The starting design was a 63-residue minibinder that sat with its first helix against a helix-turn-helix transcriptional regulator from Actinomycetes.

Target sequence: MRDFVRGAVRLHILHHAAEQEIHGAWMTEELARHGYRISPGTLYPTLHRLEGEGLLTSRQEAVDGKVRRLYRATDAGHAALAEDRAALAELVREVLPGFRVVQTGPAGAGAAASGADGAHREASTESR

Starting binder sequence: PDVDVDDPEALMDAIYRHQGRGNYGEVLDLIERNPESYRRAAREFGEDPDAFYEEIRRKHAAQ

Predicted starting complex, target first:
């Protein structure tokens, strides 16, 4: 469980850093909203480690009169995010049989058959 | 370039960056030159300030 939580935190960091610059205080609050009670003493070293691995890069900026470190994903970070997402999708498929992630789009509507039937399955629920 | 030691986030950011690089002497210098600021910042970050400091001392001595 602890290692799984660490992996989930990594994915959250890369996900948000790929969309926008993030700083540690914001990330602490964002993780808490998702039920991850990760202390700043755990989160900040994690951010620095990901930067040292080349997955994040950072710059300092004045935010409300205080200097803060802002992180964003590098190209390697975007690639790692894609790999992590693929690994997560495969894990979900294997350990949560019958669970489906419905993509939004023109082909996303329909009824799903039960897992016991196995044939003629369609995604039935739109989500984002 | 100078760390604002009265800003807990800035101080702990600098400490963690040095720690992650194995620059334990730099961590000790920041702590020992700013003991009251360090203790406040460490507690705010959920660190036991004495336990963290002693661990850094142990790692520094082992280099």
């Amino acid at each position: 469980m602890r290692d799984f939580v660490r992996g989930a935190v990594r994915l959250h960091i890369l996900h948000h850093a790929a969309e926008q610059e993030i700083h540690g205080a914001w990330m602490t609050e964002e993780l808490a909203r998702h039920g991850y009670r990760i202390s700043p003493g755990t989160l900040y070293p994690t951010l620095h480690r990901l930067e040292g691995e080349g997955l994040l890069t950072s710059r300092q900026e004045a935010v409300d009169g205080k200097v803060r470190r802002l992180y964003r994903a590098t190209d390697a970070g975007h690639a790692a995010l894609a790999e992590d997402r693929a690994a997560l999708a495969e894990l979900v498929r294997e350990v949560l049989p019958g669970f489906r992630v419905v993509q939004t789009g023109p082909a996303g509507a329909g009824a799903a058959a039960s897992g016991a039937d196995g044939a003629h399955r369609e995604a039935s629920t739109e989500s984002r | 370039p100078d760390v604002d030691v009265d800003d807990p986030e800035a101080l702990m950011d600098a400490i963690y960056r040095h720690q992650g690089r194995g620059n334990y002497g730099e961590v000790l210098d920041l702590i020992e030159r700013n003991p009251e600021s360090y203790r406040r910042a460490a507690r705010e970050f959920g660190e036991d300030p004495d336990a963290f400091y002693e661990e850094i001392r142990r790692k520094h001595a082992a280099q």

All structures and binding outcomes described here were computed, and none was measured.

Binder Asp7, in a loop, formed a salt bridge with target Arg68. In helix 1, Glu9 also paired with Arg68 and hydrogen-bonded to target Tyr44, while Asp13 engaged target His48 and Arg69. Binder Tyr16 lay against target Gly41, Tyr44 and Pro45, and Arg17 reached target His48, Glu51 and Arg69. From helix 3, Phe45 rested on target Pro40 and Tyr44. Each variant was made by mutating the baseline, meaning the best binder up to that point, and was compared with it.

Variant 1 combined Asp13→Ile and Arg17→Lys. Both original residues hydrogen-bonded to target His48, and they formed salt bridges with target Arg69 and Glu51, respectively. Predicted affinity fell sharply. The binder could not be placed with confidence. Isoleucine cannot replace the polar bonds of a carboxylate, which was a plausible cause, although the lysine may have contributed.

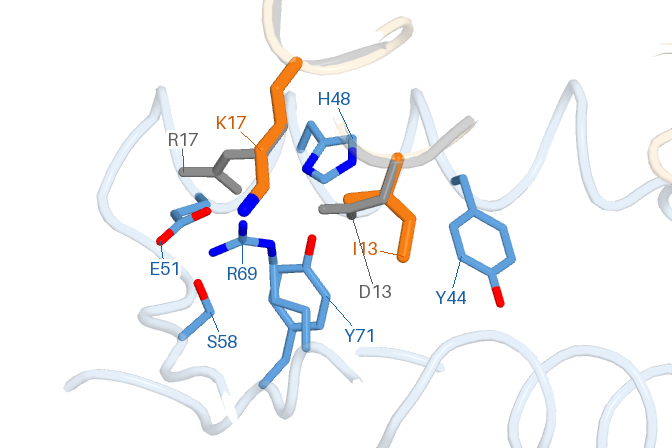
Asp13→Ile and Arg17→Lys overlaid on the baseline pose near target His48, Glu51 and Arg69, with old side chains in gray, new ones in orange and target residues in blue. These views use one predicted model apiece and draw its polar contacts as dashes; only those that persist from model to model count as bonds in the text.

Variant 2 carried Arg17→Trp and Phe45→Met. Arg17 lay among target His48, Glu51 and Arg69, while Phe45 covered target Pro40 and Tyr44 and shared a backbone hydrogen bond with target Gly41. The pair was computed to be strongly unfavorable. Both new side chains kept the old packing partners, and binder Arg21 took over the Glu51 salt bridge, but the hydrogen bonds at both mutated positions disappeared. The indole may have been too bulky, or flexible methionine may have seated helix 3 less well than a ring.

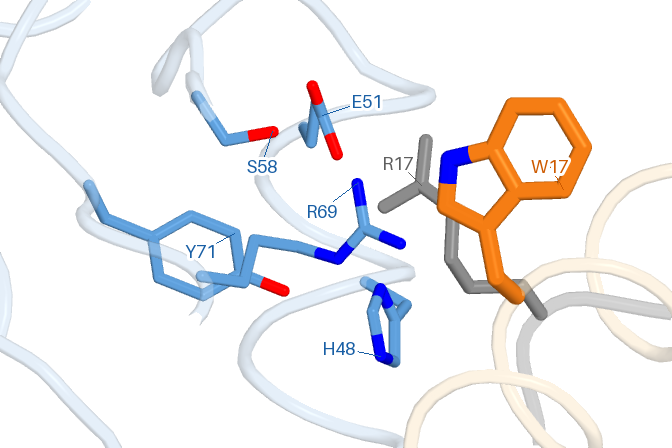
Arg17→Trp beside target His48, Glu51 and Arg69.

In variant 3, Asp13→Met and Arg17→Glu replaced the salt-bridge partners of target Arg69 and Glu51. This combination was predicted to be very harmful, and no reliable pose emerged. It removed an acid that had faced an arginine and introduced one near a glutamate, so either mutation could have spoiled the charge match.

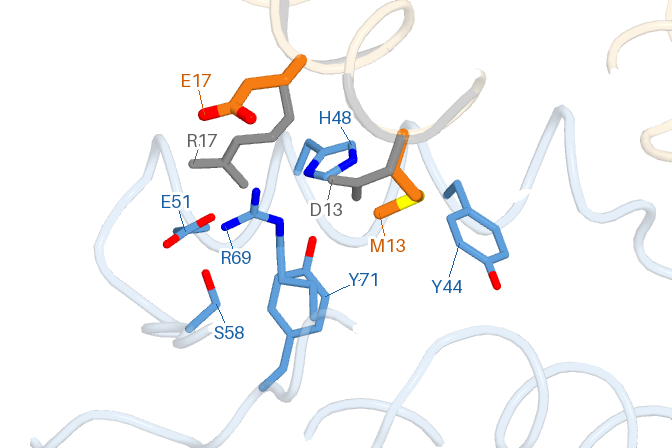
Asp13→Met and Arg17→Glu overlaid on the baseline pose near target His48, Glu51 and Arg69.

Variant 4 paired Arg17→Tyr, at the position facing target His48, Glu51 and Arg69, with Val27→Ile, at a helix 2 position without steady target contact. Predicted affinity increased, and this became the baseline. Tyr17 rested against His48, while Ile27 stayed off the interface. Binder Asp13 added contact with target Tyr44 and a backbone hydrogen bond to His48. The Glu51 salt bridge was apparently dispensable. Tyrosine may have suited the histidine ring while removing a positive charge from beside Arg69, though its effect was not separated from that of Ile27.

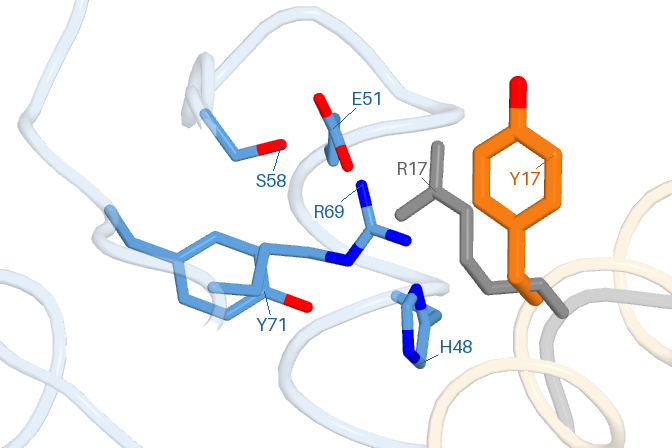
Arg17→Tyr beside target His48, Glu51 and Arg69.

Variant 5 introduced Asp7→Lys and Arg21→Gly. Asp7 paired with target Arg68, whereas Arg21 in helix 1 had no lasting target contact. The variant was far inferior by the score, and its placement was uncertain. Lysine would be expected to repel Arg68, and glycine could also have loosened the helix.

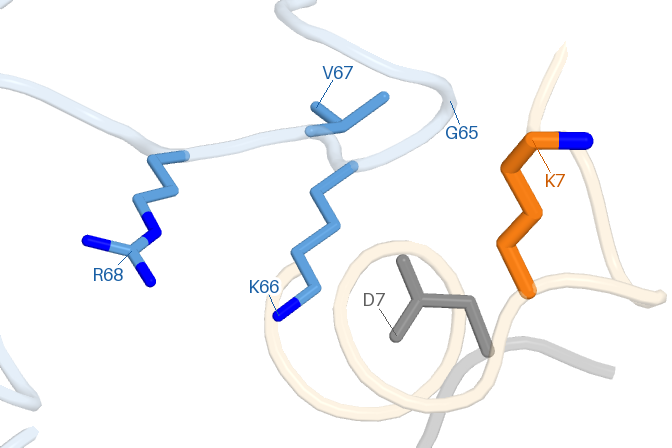
Asp7→Lys near target Lys66, Val67 and Arg68.

Variant 6 made Gly20→Glu in helix 1 and Glu54→Ala in helix 4, where neither original residue consistently touched the target. The mutations were computed to be favorable, and both were carried forward. Glu20 lay against target His48 and Arg49, while Ala54 made no steady contact. The added side chain probably extended the interface. An acid also suits a basic neighborhood, but no salt bridge appeared, and a contribution from Ala54 could not be excluded.

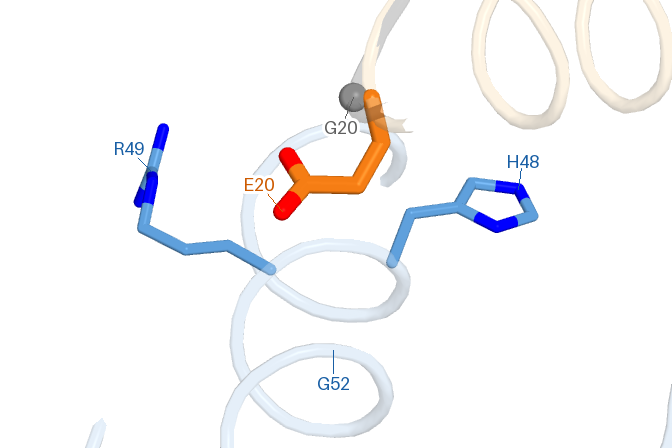
Gly20→Glu beside target His48, Arg49 and Gly52.

Variant 7 combined Glu9→Asp and Tyr16→Ile. Glu9 bonded to target Tyr44 and Arg68, and Tyr16 spanned target Gly41, Tyr44, Pro45 and His48. A large decrease in predicted affinity followed. The binder shifted, with Asp9 pairing with target Arg69 instead and Ile16 no longer reaching Gly41. Binder Met12 met Tyr44, but Asp7 lost its salt bridge and Asp13 its backbone bond to His48. A shorter acid and a smaller hydrophobic group may have been unable to hold the original alignment.

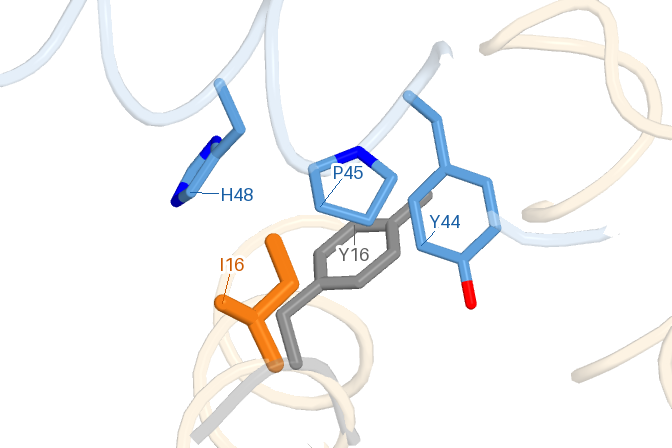
Tyr16→Ile near target Tyr44, Pro45 and His48, with the old binder overlaid on the new pose.

Variant 8 exchanged acids through Asp13→Glu and Glu20→Asp. Asp13 bonded to target His48 and Arg69, and Glu20 lay along target His48 and Arg49. Predicted affinity fell steeply, and no dependable arrangement was found. Because charge was conserved, side-chain length probably mattered at one or both positions.

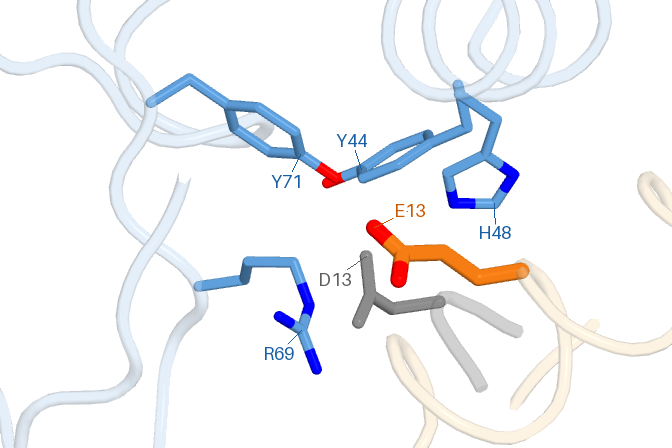
Asp13→Glu among target Tyr44, His48, Arg69 and Tyr71.

Variant 9 altered loop residues that had no steady target contact, through Asp2→Pro and Asn23→Arg. It was superior by the score and became the baseline. Neither new residue engaged the target, but binder Arg21 gained a salt bridge with target Glu51. Direct contacts at the mutated sites did not explain the gain, which may have come through loop shape or overall charge.

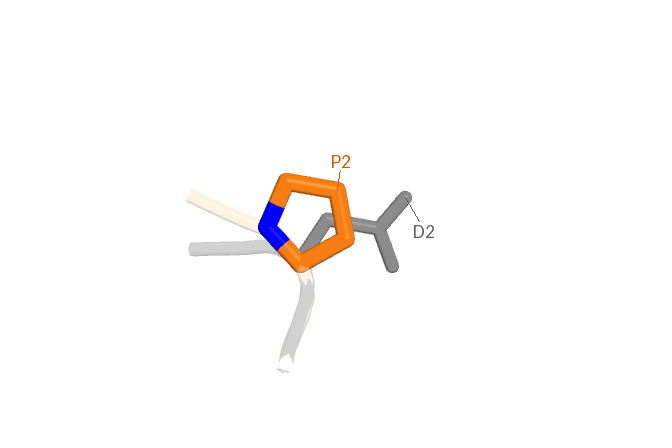
Asp2→Pro, with no target residue near enough to be drawn.

Variant 10 carried Glu9→Asp and Tyr17→His. Glu9 linked target Tyr44 and Arg68, while Tyr17 now touched both target His48 and Arg69. The result was computed to be highly unfavorable. Without a trustworthy pose, the cause was unclear, but the shorter reach of aspartate and the smaller ring of histidine were both candidates.

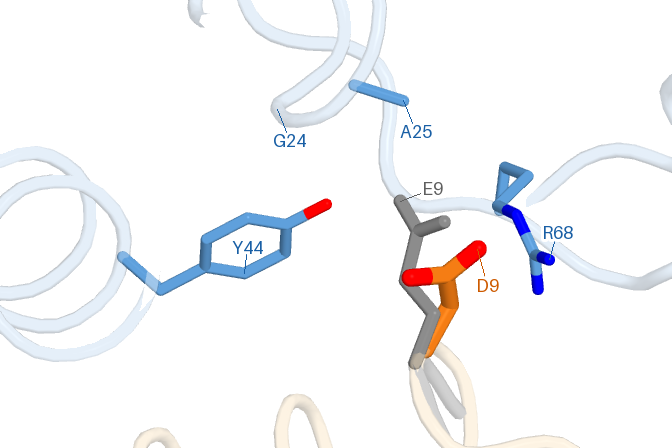
Glu9→Asp overlaid on the baseline pose near target Tyr44 and Arg68.

Variant 11 joined Asp13→Glu, at the contact with target His48 and Arg69, to Leu30→Ile, which lay off the interface in helix 2. Predicted affinity decreased greatly. Glu13 kept the Arg69 salt bridge and hydrogen-bonded to target Tyr71, but no longer to His48. Binder Tyr16 traded His48 for target Gly41, and Phe45 lost its packing and backbone bond with that glycine. The extra methylene may have displaced neighboring contacts, although Ile30 could also have disturbed the binder's fold.

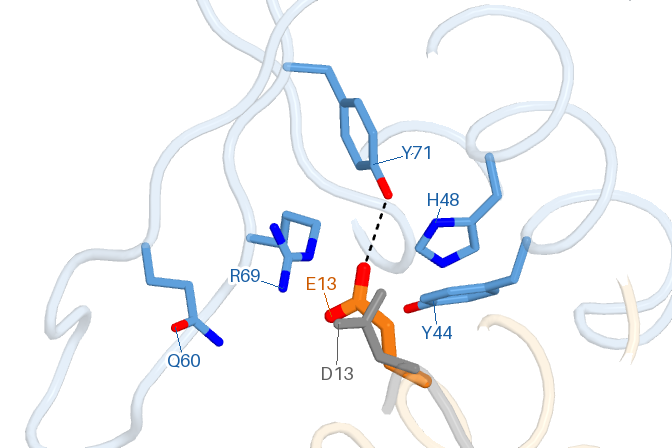
Asp13→Glu beside target His48, Gln60, Arg69 and Tyr71.

In variant 12, the mutations were His18→Ala and Glu20→Val, both in helix 1. His18 had no persistent target partner, whereas Glu20 touched target His48 and Arg49. Together they were predicted to be markedly harmful. Val20 kept both partners and added target Pro45, but binder Tyr16 moved from His48 to target Gly41, and Phe45 no longer packed against Gly41. Branched, nonpolar valine may have suited neither the helix nor the basic surface opposite, and an internal role for His18 remained possible.

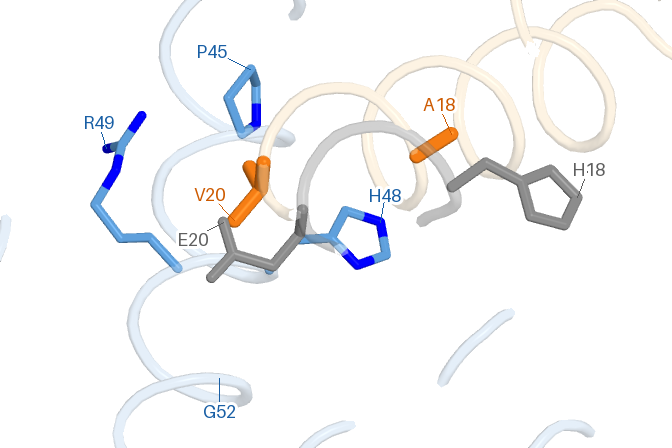
Glu20→Val and His18→Ala with target Pro45, His48 and Arg49.

Variant 13 applied Asp7→Lys and Asp13→Met to the acids paired with target Arg68 and Arg69. Predicted affinity fell far below the baseline, and the binding position was unresolved. Losing both negative charges opposite these adjacent arginines, and adding a positive one, was the likely reason.

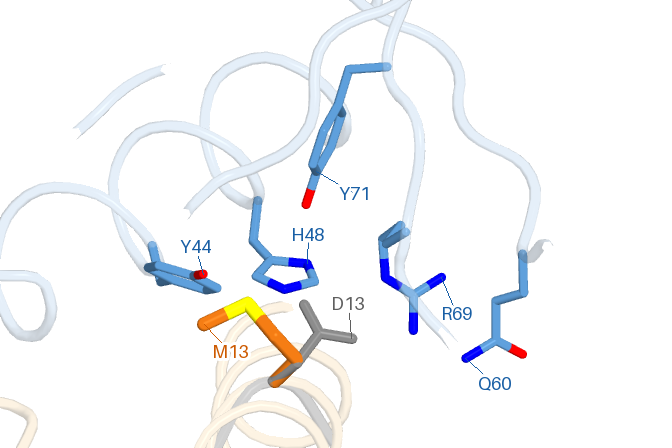
Asp13→Met overlaid on the baseline pose near target Tyr44, His48 and Arg69.

Variant 14 combined Glu9→Gln and Tyr16→Leu. Glu9 engaged target Tyr44 and Arg68, and Tyr16 covered target Tyr44, Pro45 and His48. By the score, this design was much inferior. It adopted a different pose, in which Gln9 retained the Tyr44 hydrogen bond but lost Arg68, while Leu16 touched the same residues as the tyrosine had. A neutral amide cannot form a salt bridge, and leucine may have matched the surface less closely than a flat ring.

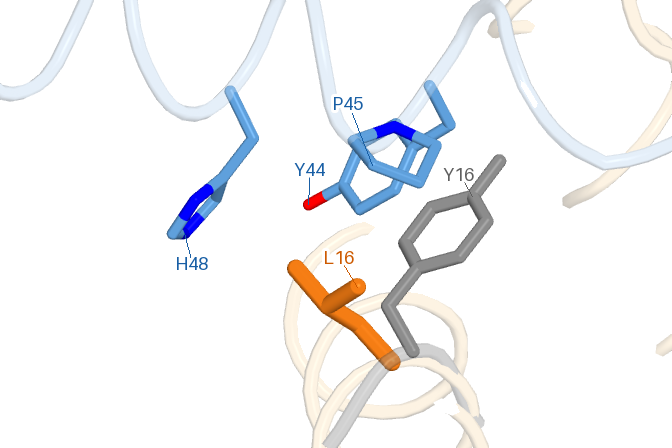
Tyr16→Leu near target Tyr44, Pro45 and His48, with the old binder overlaid on the new pose.

Variant 15 introduced Tyr16→Gln and Phe45→Gln. Between them, the original rings covered target Pro40, Gly41, Tyr44, Pro45 and His48. The change was computed to be severely unfavorable and left no well-defined complex. Flexible, polar glutamines were probably poor substitutes on this largely nonpolar stretch of helix.

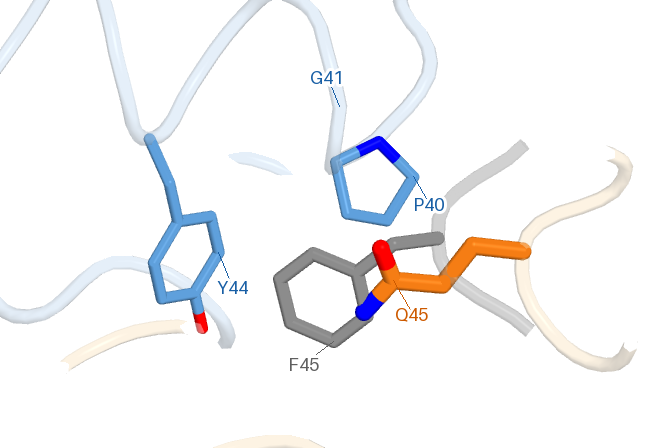
Phe45→Gln overlaid on the baseline pose near target Pro40, Gly41 and Tyr44.

Variant 16 carried Asp13→Leu and Glu20→Asp. Both original acids contacted target His48, with Asp13 also reaching target Arg69 and Glu20 reaching target Arg49. Predicted affinity decreased sharply, and the binder could not be positioned reliably. Leucine resembles aspartate in shape but lacks its charge and side-chain hydrogen bonding, which may have compounded a loss of reach at position 20.

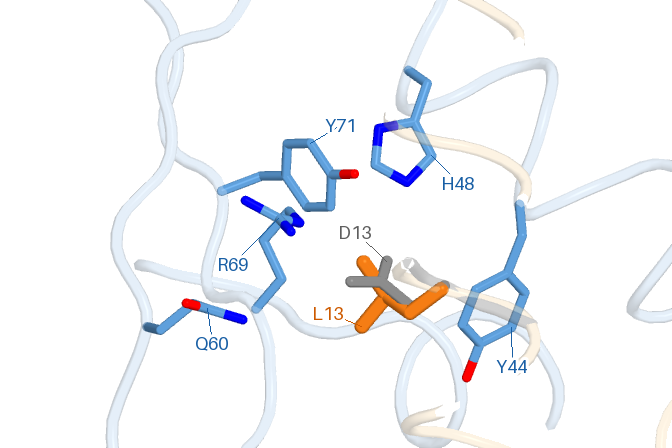
Asp13→Leu overlaid on the baseline pose near target His48, Arg69 and Tyr71.

Variant 17 paired Tyr17→His with Glu20→Gly. Tyr17 leaned on target His48 and Arg69, and Glu20 on target His48 and Arg49. The mutations were predicted to be very harmful. His17 kept the tyrosine's partners, but Gly20 made no lasting contact. Removing that side chain plausibly undid the gain of variant 6, and the smaller ring may have added to the loss.

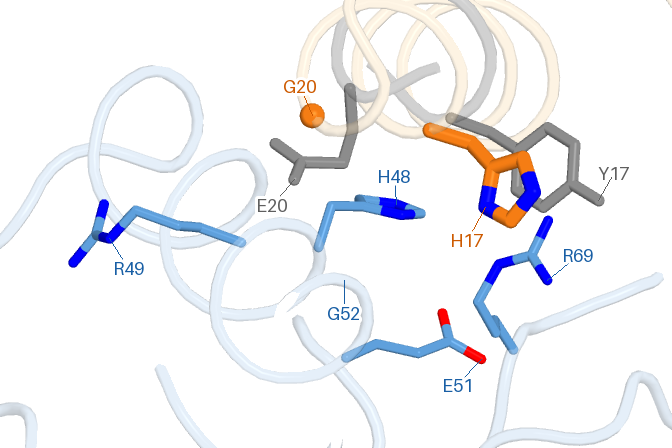
Tyr17→His and Glu20→Gly near target His48, Arg49 and Arg69.

The best design overall was variant 9, which had accumulated Asp2→Pro, Arg17→Tyr, Gly20→Glu, Asn23→Arg, Val27→Ile and Glu54→Ala. Its predicted affinity was far above that of the starting design, and its interface was modelled with confidence.

Final binder sequence: PPVDVDDPEALMDAIYYHQERGRYGEILDLIERNPESYRRAAREFGEDPDAFYAEIRRKHAAQ

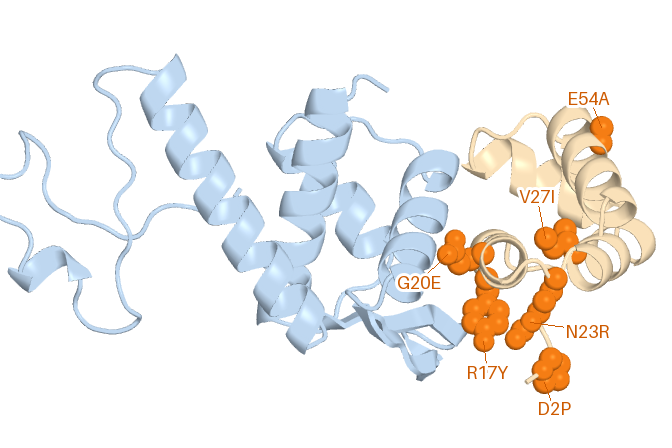
The whole final complex, with the target in pale blue, the binder in pale orange and side chains that differ from the start as orange spheres.

Taken together, the predictions favored a binder that presented acids to the target's arginines and aromatic rings to its exposed helix. Because mutations came in pairs, the preference at each position was an inference. Binder Asp7 and Glu9 served target Arg68, with Glu9 also bonding to target Tyr44, and the short Asp13 fitted target His48 and Arg69. Binder Tyr16 and Phe45 covered the target helix from Pro40 to His48, supported by the backbone bond between Phe45 and target Gly41. Farther along helix 1, the favored arrangement placed tyrosine at 17 against His48 and Arg69, glutamate at 20 against His48 and target Arg49, and arginine at 21 opposite target Glu51. The predictions argued against neutralizing or reversing the interface acids, exchanging aspartate and glutamate at positions 9, 13 or 20, and replacing the rings at 16 and 45 with aliphatic or amide side chains. At position 17, they gave no support to tryptophan, histidine, lysine or glutamate.